Client: My target is a YkgJ family cysteine cluster protein from Methanomicrobiales: MSFYCQQCGECCSCLGLVLTIIEQTGEYEFRIKNEYTNEEHYVTVDEDKRHLFPDRSIFDKEPYACPFLREDPENNRVCCTVHATRTDMCKSYSCWRILILDKNGNRAGRVMENRYFSAETNELEKFREEEIKDITEPDTDKWDRIIIDKLRKAGYTIHK

My starting minibinder is: NKKEIIKSFKKTLKRARKLFKKSLKMFLKQKDKKKSKKKIRKLKRMYRKILRYLLRRFEKALSQ

Structure prediction before any mutation:
């Protein structure tokens, strides 16, 4: 299974320092600038998320969040309100290369660039400490296969 | 030409580093150390996203 965004908001929580709205071209249409690259983009608020867009409460918690990040209380998460038209930078970004789900299908952790193993539950962190951290396999593909096998035997679901 | 592509990439990287250092300095001034630590982790994640994008754009430009 290829990468898909879990909409956790972590990589979007500081994008207000990167993406600025330079023009509103319609009720739900914006021209934005990437301050790091000077590239400009046109984005449109997704039709099914326009009811979320007026609620700016996310910025009380995350004052530097992407201008289009919003609370989604119906799903107990945040969402990107311009997801369909998001910039190439956001479309091309993958924040996990191995996704680890517990037996109930909830996210337990992830492996990020190289071998950064981020455990998001105490149970997985204990498992990482006992079974994963000391593996000395120089080949990353072999390392991936070893940890995936160990995690699956321990009852985790793995997406790569 | 490849020489101009490399020059442009280096200039963009210098700008990116400068902007990141400015943001990092701003977050390090925050009095609440626990909040500052969490915000710095998020800021570093943002910067990694930008760097990966810049590298991909550079590689694409060189392949043309």
């Amino acid at each position: 299974m290829s990468f898909y965004c879990q909409q956790c908001g972590e990589c979007c929580s500081c994008l207000g320092l990167v993406l600025t709205i330079i023009e509103q071209t319609g009720e739900y249409e914006f021209r934005i600038k990437n301050e790091y690259t000077n590239e400009e983009h046109y984005v449109t608020v997704d039709e099914d998320k326009r009811h979320l867009f007026p609620d700016r409460s996310i910025f009380d918690k995350e004052p530097y969040a992407c201008p289009f990040l919003r609370e989604d209380p119906e799903n107990n998460r945040v969402c990107c309100t311009v997801h369909a038209t998001r910039t190439d930078m956001c479309k091309s970004y993958s924040c996990w290369r191995i996704l680890i789900l517990d037996k109930n299908g909830n996210r337990a952790g992830r492996v990020m660039e190289n071998r950064y193993f981020s455990a998001e539950t105490n149970e997985l962190e204990k498992f990482r400490e006992e079974e994963i951290k000391d593996i000395t396999e120089p080949d990353t593909d072999k390392w991936d296969r070893i940890i995936i096998d160990k995690l699956r035997k321990a009852g985790y679901t793995i997406h790569k | 030409n490849k020489k101009e592509i490399i020059k442009s990439f280096k200039k963009t990287l210098k700008r990116a580093r400068k902007l990141f250092k400015k943001s990092l300095k701003m977050f390090l001034k925050q009095k609440d150390k626990k909040k500052s630590k969490k915000k710095i982790r998020k800021l570093k994640r943002m910067y990694r996203k930008i760097l990966r994008y810049l590298l991909r754009r550079f590689e694409k430009a060189l392949s043309q």

How does it sit?

Consultant: The structures here are computed, so every effect on binding is a prediction rather than a measurement. In binder helix 1, A16, L19 and F20 gather around target Y36, while M26 and F27 meet target Y64. Helix 2 lays L43, M46 and I50 across the target's C14, V18 and Y36. Its basic residues form salt bridges with the target's E10, E39, E62 and E113.

Client: In helix 2, R45 pairs with target E10, R48 touches target E113, I50 lies on target V18 and Y36, and R56 hydrogen-bonds to target S92. Do R45A, R48K, I50F and R56Q together impair binding?

Consultant: Yes, predicted binding is severely impaired. A45 has no stable partner, K48 and Q56 only graze the target, and F50 meets target Y36, T37 and M89. Lost polar contacts probably matter, but no edit can be blamed individually.

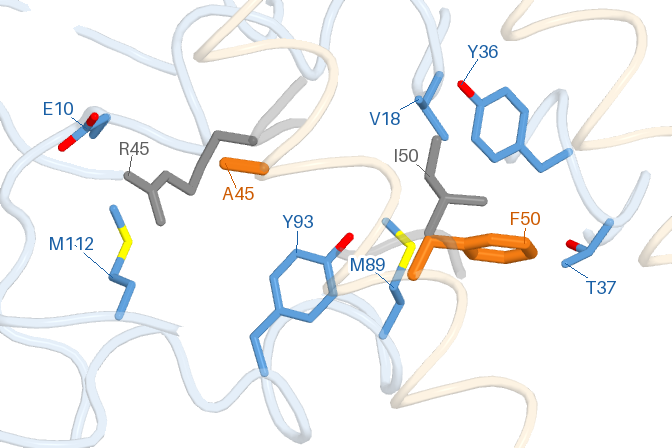
I50F and R45A, with old side chains gray, new ones orange and target residues, including E10, V18 and Y36, blue. These views use one predicted model apiece and draw its polar contacts as dashes; some don't hold up in repeat predictions, and the text doesn't count them.

Client: L54 in helix 2 skims target T37. How would binding shift with L54V?

Consultant: It would probably not shift, so the starting sequence remains the working design. Valine skims the same residue in the model, suggesting that little depends on leucine's extra reach here.

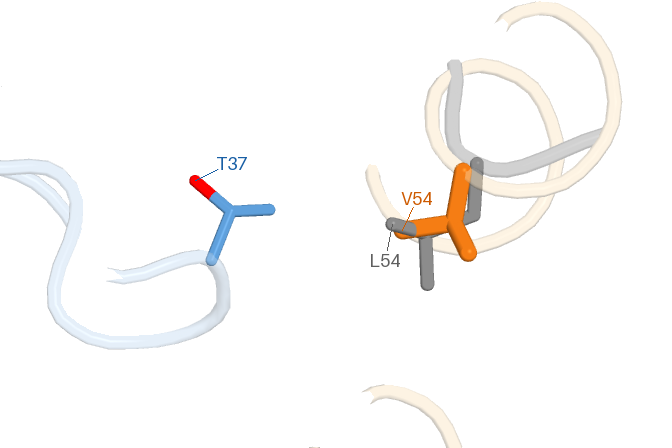
L54V beside target T37.

Client: L19 in helix 1 rests on target Y36. Is the L19V design worse at binding?

Consultant: No, it's predicted to be better, and becomes the working design. V19 touches target E35 and Y36, while binder R15 gains a salt bridge to E35 and binder T12 reaches target T37. The shorter side chain may let this end of the helix settle closer, although some contact with target C14 is lost.

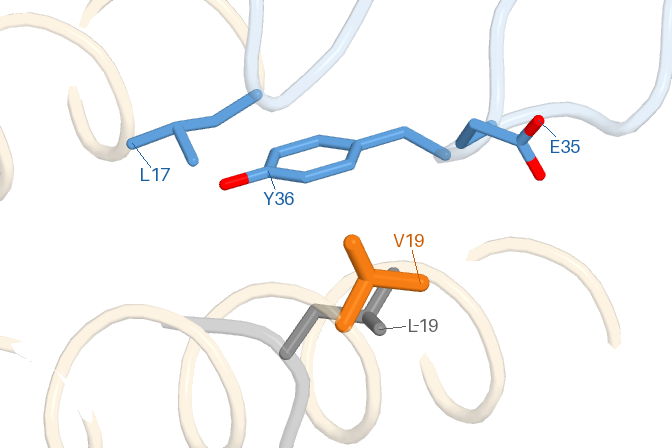
L19V with target L17, E35 and Y36.

Client: K49 in helix 2 now lies against target Y93 and hydrogen-bonds to the backbone of target S94. How does K49M affect the thermodynamic favourability of binding?

Consultant: It is predicted to go down. Methionine contacts target M89 and Y93 but cannot donate that hydrogen bond, which may explain the cost.

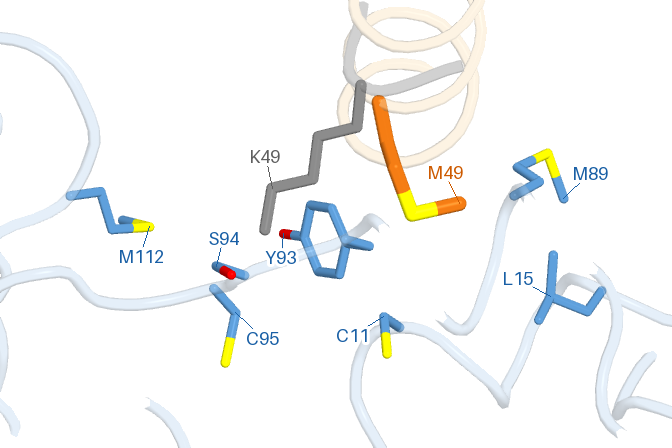
K49M near target M89, Y93 and S94.

Client: K42 in helix 2 forms a salt bridge with target E62. Is K42Q a help, a hindrance or neither?

Consultant: A hindrance, by prediction. The neutral glutamine rests on target C14 instead, apparently a poor exchange for the charge pair in this pose.

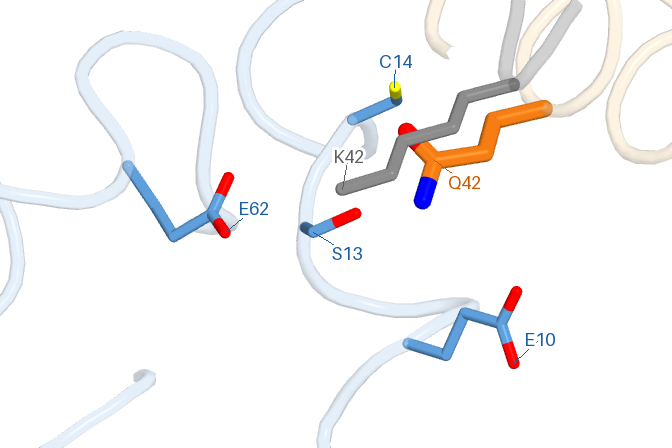
K42Q among target E10, S13, C14 and E62.

Client: R15 in helix 1 pairs with target E35, hydrogen-bonds to its backbone and to target N38, and touches target Y36. Is R15H an upgrade over the working design?

Consultant: No, it's a predicted downgrade. Histidine keeps the backbone bond and the Y36 contact but loses the salt bridge and N38, probably because it is shorter and mostly uncharged.

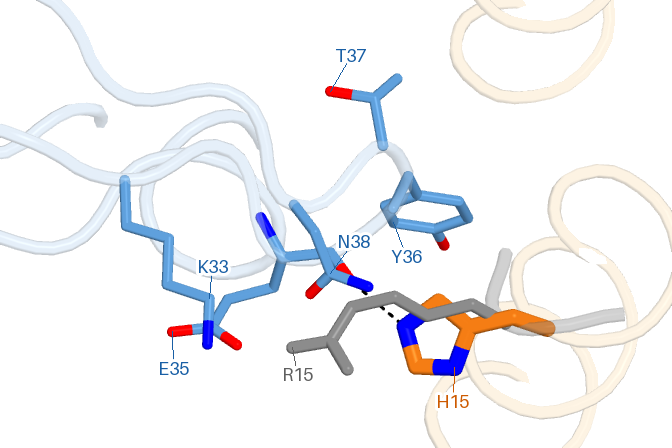
R15H near target E35, Y36 and N38.

Client: F20 in helix 1 now only brushes target Y36. Does F20M impair binding?

Consultant: Yes, heavily, in the prediction. Methionine brushes Y36 too, while binder V19 loses target E35 and binder K49 loses its bond to target S94. The local contacts don't explain so large a drop.

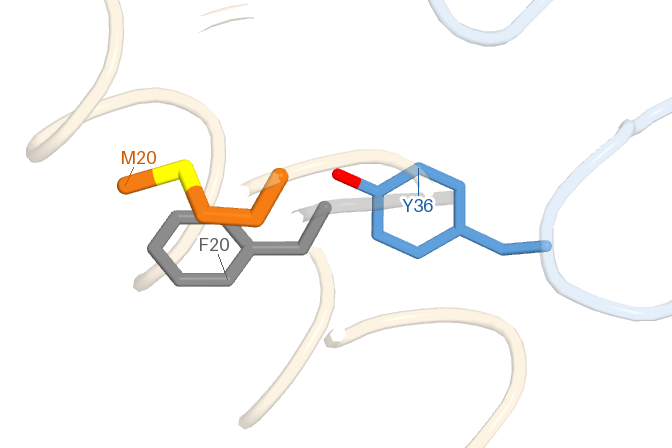
F20M beside target Y36.

Client: Binder R15 and V19 both engage target E35 and Y36, M26 touches target Y64, and R45 pairs with target E10. How would binding shift with R15D, V19Y, M26Y and R45M?

Consultant: It is expected to weaken greatly. Y19 retains both neighbours and Y26 hydrogen-bonds to target Y64, but D15 hardly reaches the target and M45 has no lasting contact. Removing positive charges opposite glutamates is a plausible cause, though these edits aren't separated.

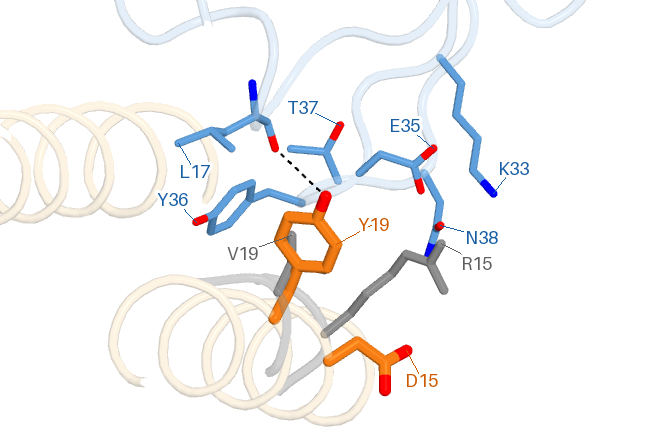
R15D and V19Y near target E35, Y36 and N38.

Client: Returning to binder F20 and its light touch on target Y36, is the F20W design worse than the working design?

Consultant: Yes, its computed binding is far worse. Tryptophan also makes only glancing contact. With both a flexible chain and a larger ring faring badly, phenylalanine's shape may support the binder's own structure, but the interface contacts can't establish that.

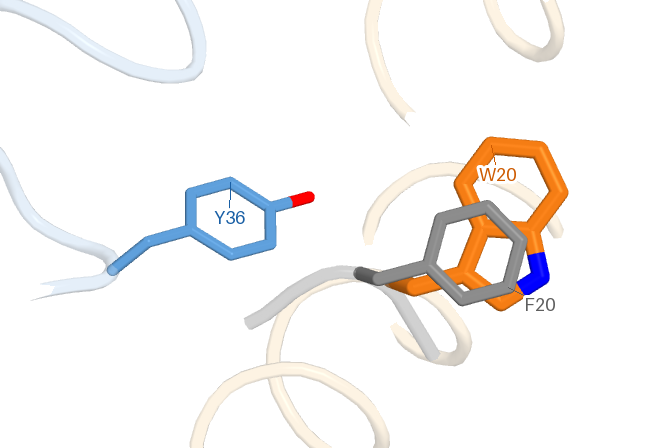
F20W beside target Y36.

Client: L43 in helix 2 now grazes target C14 and L17. What does L43I do to the favourability of binding?

Consultant: It goes down in the model. Isoleucine grazes the same pair, while binder T12 loses target T37 and binder I50 loses target M89. Branching nearer the backbone may nudge the helices out of position.

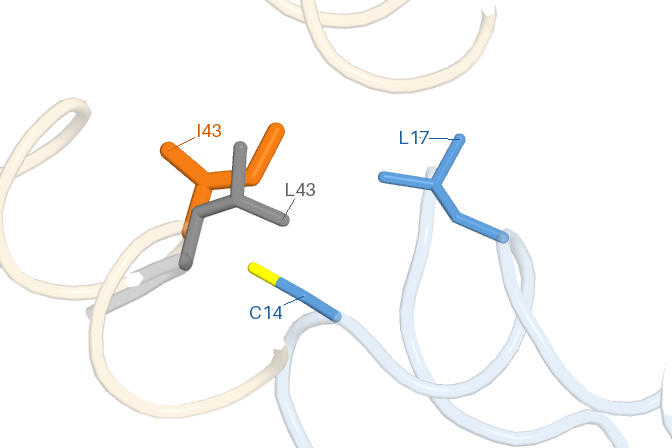
L43I with target C14 and L17.

Client: In helix 2, K42 pairs with target E62, Y47 touches target Y36, R48 currently lacks a stable partner, and Y53 lies on target D88, M89 and S92. What's your verdict on K42L, Y47R, R48Y and Y53F together?

Consultant: A large predicted hindrance. F53 keeps those neighbours and Y48 skims target E113, but L42 trades its salt bridge for contact with target E10 and C14, and R47 leaves Y36. Either loss could contribute.

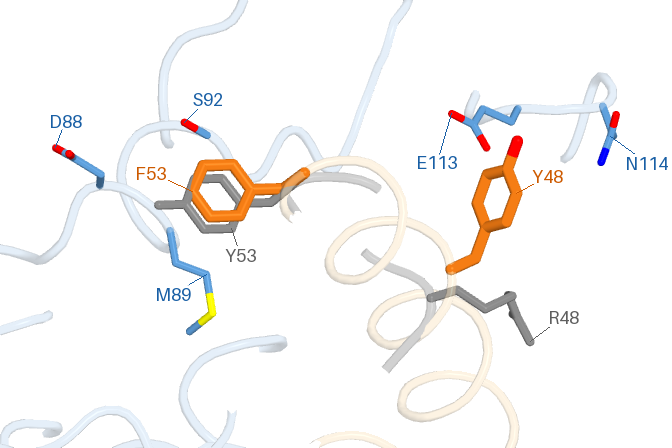
Y53F and R48Y with target D88, M89, S92 and E113.

Client: Binder Y47 leans on target Y36. Is Y47L alone an upgrade?

Consultant: No, a downgrade is predicted. Leucine makes no consistent target contact, suggesting that a hydrophobic side chain needs tyrosine's reach or ring to meet Y36 from here.

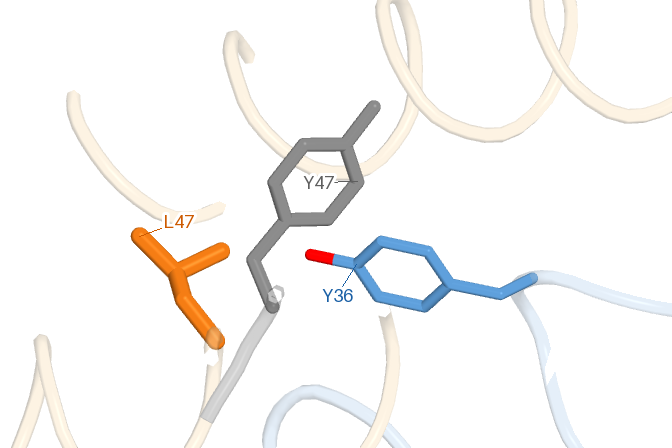
Y47L near target Y36.

Client: I50 in helix 2 sits against target V18, Y36 and M89. Does I50V impair binding?

Consultant: Yes, modelled binding is sharply impaired. Valine keeps the same partners, so they alone don't explain it. With one carbon fewer, it may fill this hydrophobic patch less snugly in the present pose.

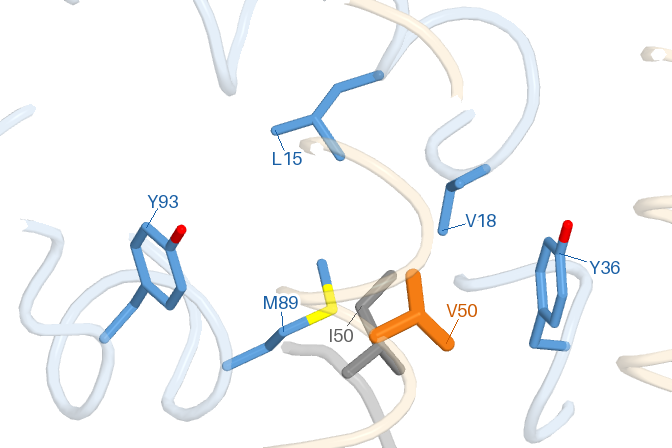
I50V among target V18, Y36 and M89.

Client: Binder A16 touches target Y36, I50 covers that same patch, R52 now skims target E113, and R57 pairs with target E39. How would binding shift with A16S, I50V, R52N and R57K?

Consultant: It would likely weaken, by the prediction, so the working design still carries only L19V. S16 hydrogen-bonds to the backbone of target Y36 and K57 keeps the salt bridge, but V50 loses target V18 and N52 has no steady partner. The drop is smaller than with I50V alone, so the other edits may partly compensate.

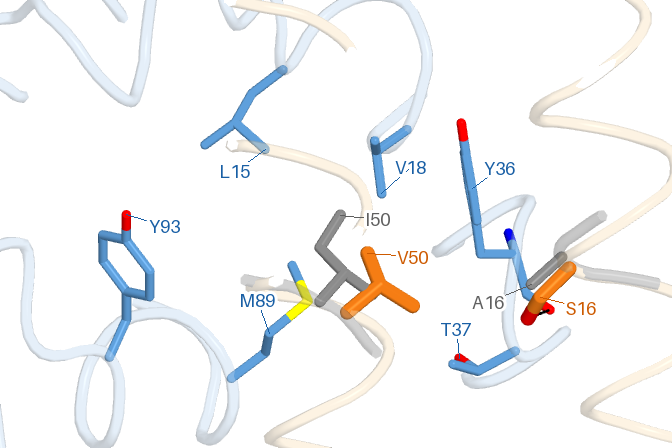
I50V and A16S near target V18, Y36 and M89.

Client: Binder A16 and V19 touch target Y36, with V19 also on target E35. K42 pairs with target E62, and I50 meets target V18, Y36 and M89. Is a design with A16F, V19L, K42Q and I50V worse?

Consultant: No, it's predicted to be better, and becomes the working design. The pose shifts. F16 lies against target Y36, the restored L19 meets target L17 and Y36, and V50 sits on target V18 and M89. Q42 now touches target S13 and hydrogen-bonds to target E62. K42Q and I50V each hurt alone, so context evidently matters. The larger F16 may reseat the binder in a way that suits them, but no design isolates it.

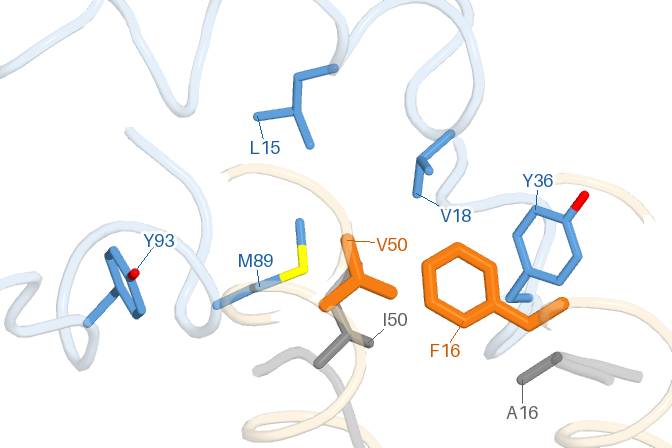
I50V and A16F near target V18, Y36 and M89.

Client: In this pose, binder M26 touches target Y64, while binder K38, R48 and R57 pair with target E62, E113 and E39 respectively. How do M26W, K38R, R48L and R57Y affect the favourability of binding?

Consultant: It is computed to go down. R38 keeps its salt bridge, and Y57 hydrogen-bonds to the backbone of target T37. However, W26 loses Y64 and the charge pairs with E113 and E39 disappear, which together probably outweigh that gain.

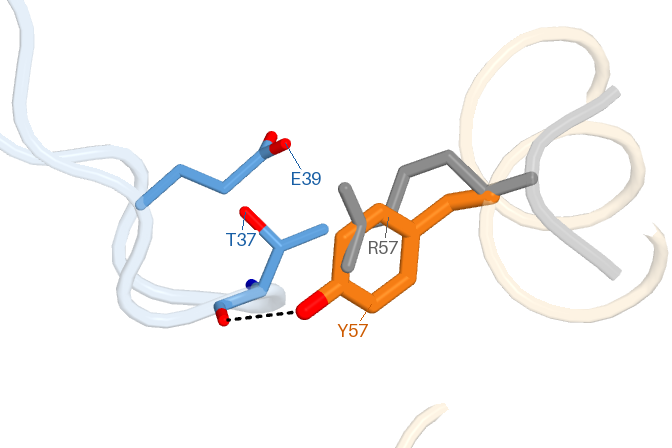
R57Y beside target T37 and E39.

Client: K38 in helix 2 pairs with target E62. Is K38N a help, a hindrance or neither?

Consultant: Neither, really: predicted binding is comparable, and the working design keeps K38. Asparagine loses the contact, perhaps cheaply because binder K39 and Q42 also engage E62.

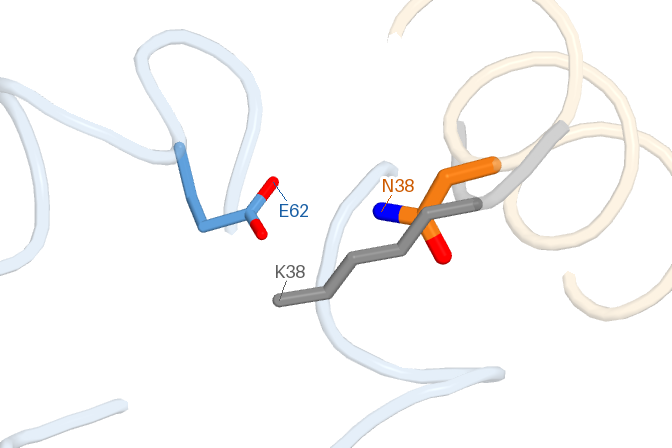
K38N near target E62.

Client: Which design is best overall?

Consultant: The one carrying A16F, K42Q and I50V, with position 19 back to leucine. Its modelled interface is confident, and it is predicted to bind far better than the start: NKKEIIKSFKKTLKRFRKLFKKSLKMFLKQKDKKKSKKKIRQLKRMYRKVLRYLLRRFEKALSQ

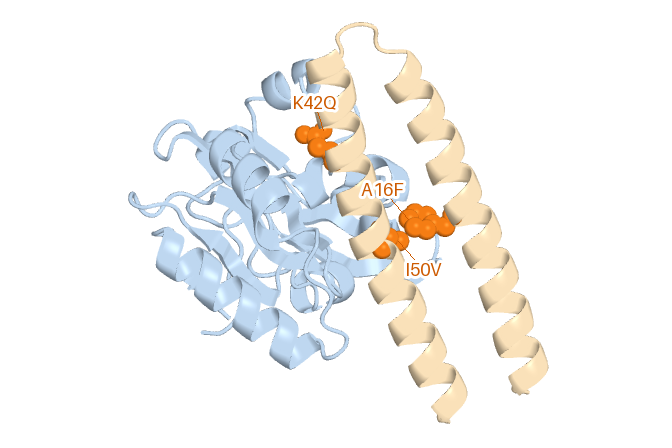
The final complex, with the target pale blue, the binder pale orange and the side chains changed by A16F, K42Q and I50V as orange spheres.

Client: What does this target want from a binder?

Consultant: The predictions favour a hydrophobic centre with a largely basic rim. Binder F16, L19 and L54 surround target Y36, binder M26 and F27 cover target Y64, and binder L43, M46 and V50 span the target's C14, V18 and M89.

Around them, the models favour arginine at binder position 15 by target E35, at 41 and 45 by target E10, at 48 and 52 by target E113, and at 57 by target E39. Binder K49 lies along target Y93, and binder Y53 hydrogen-bonds to target E39.

They disfavour stripping those charges, though binder K38 is dispensable. They also disfavour the replacements tried at binder F20, L43 and Y47, even where contact looks slight. Glutamine at 42 and valine at 50 are favoured only in the shifted pose, together with F16 and L19; in the earlier pose, lysine and isoleucine do better.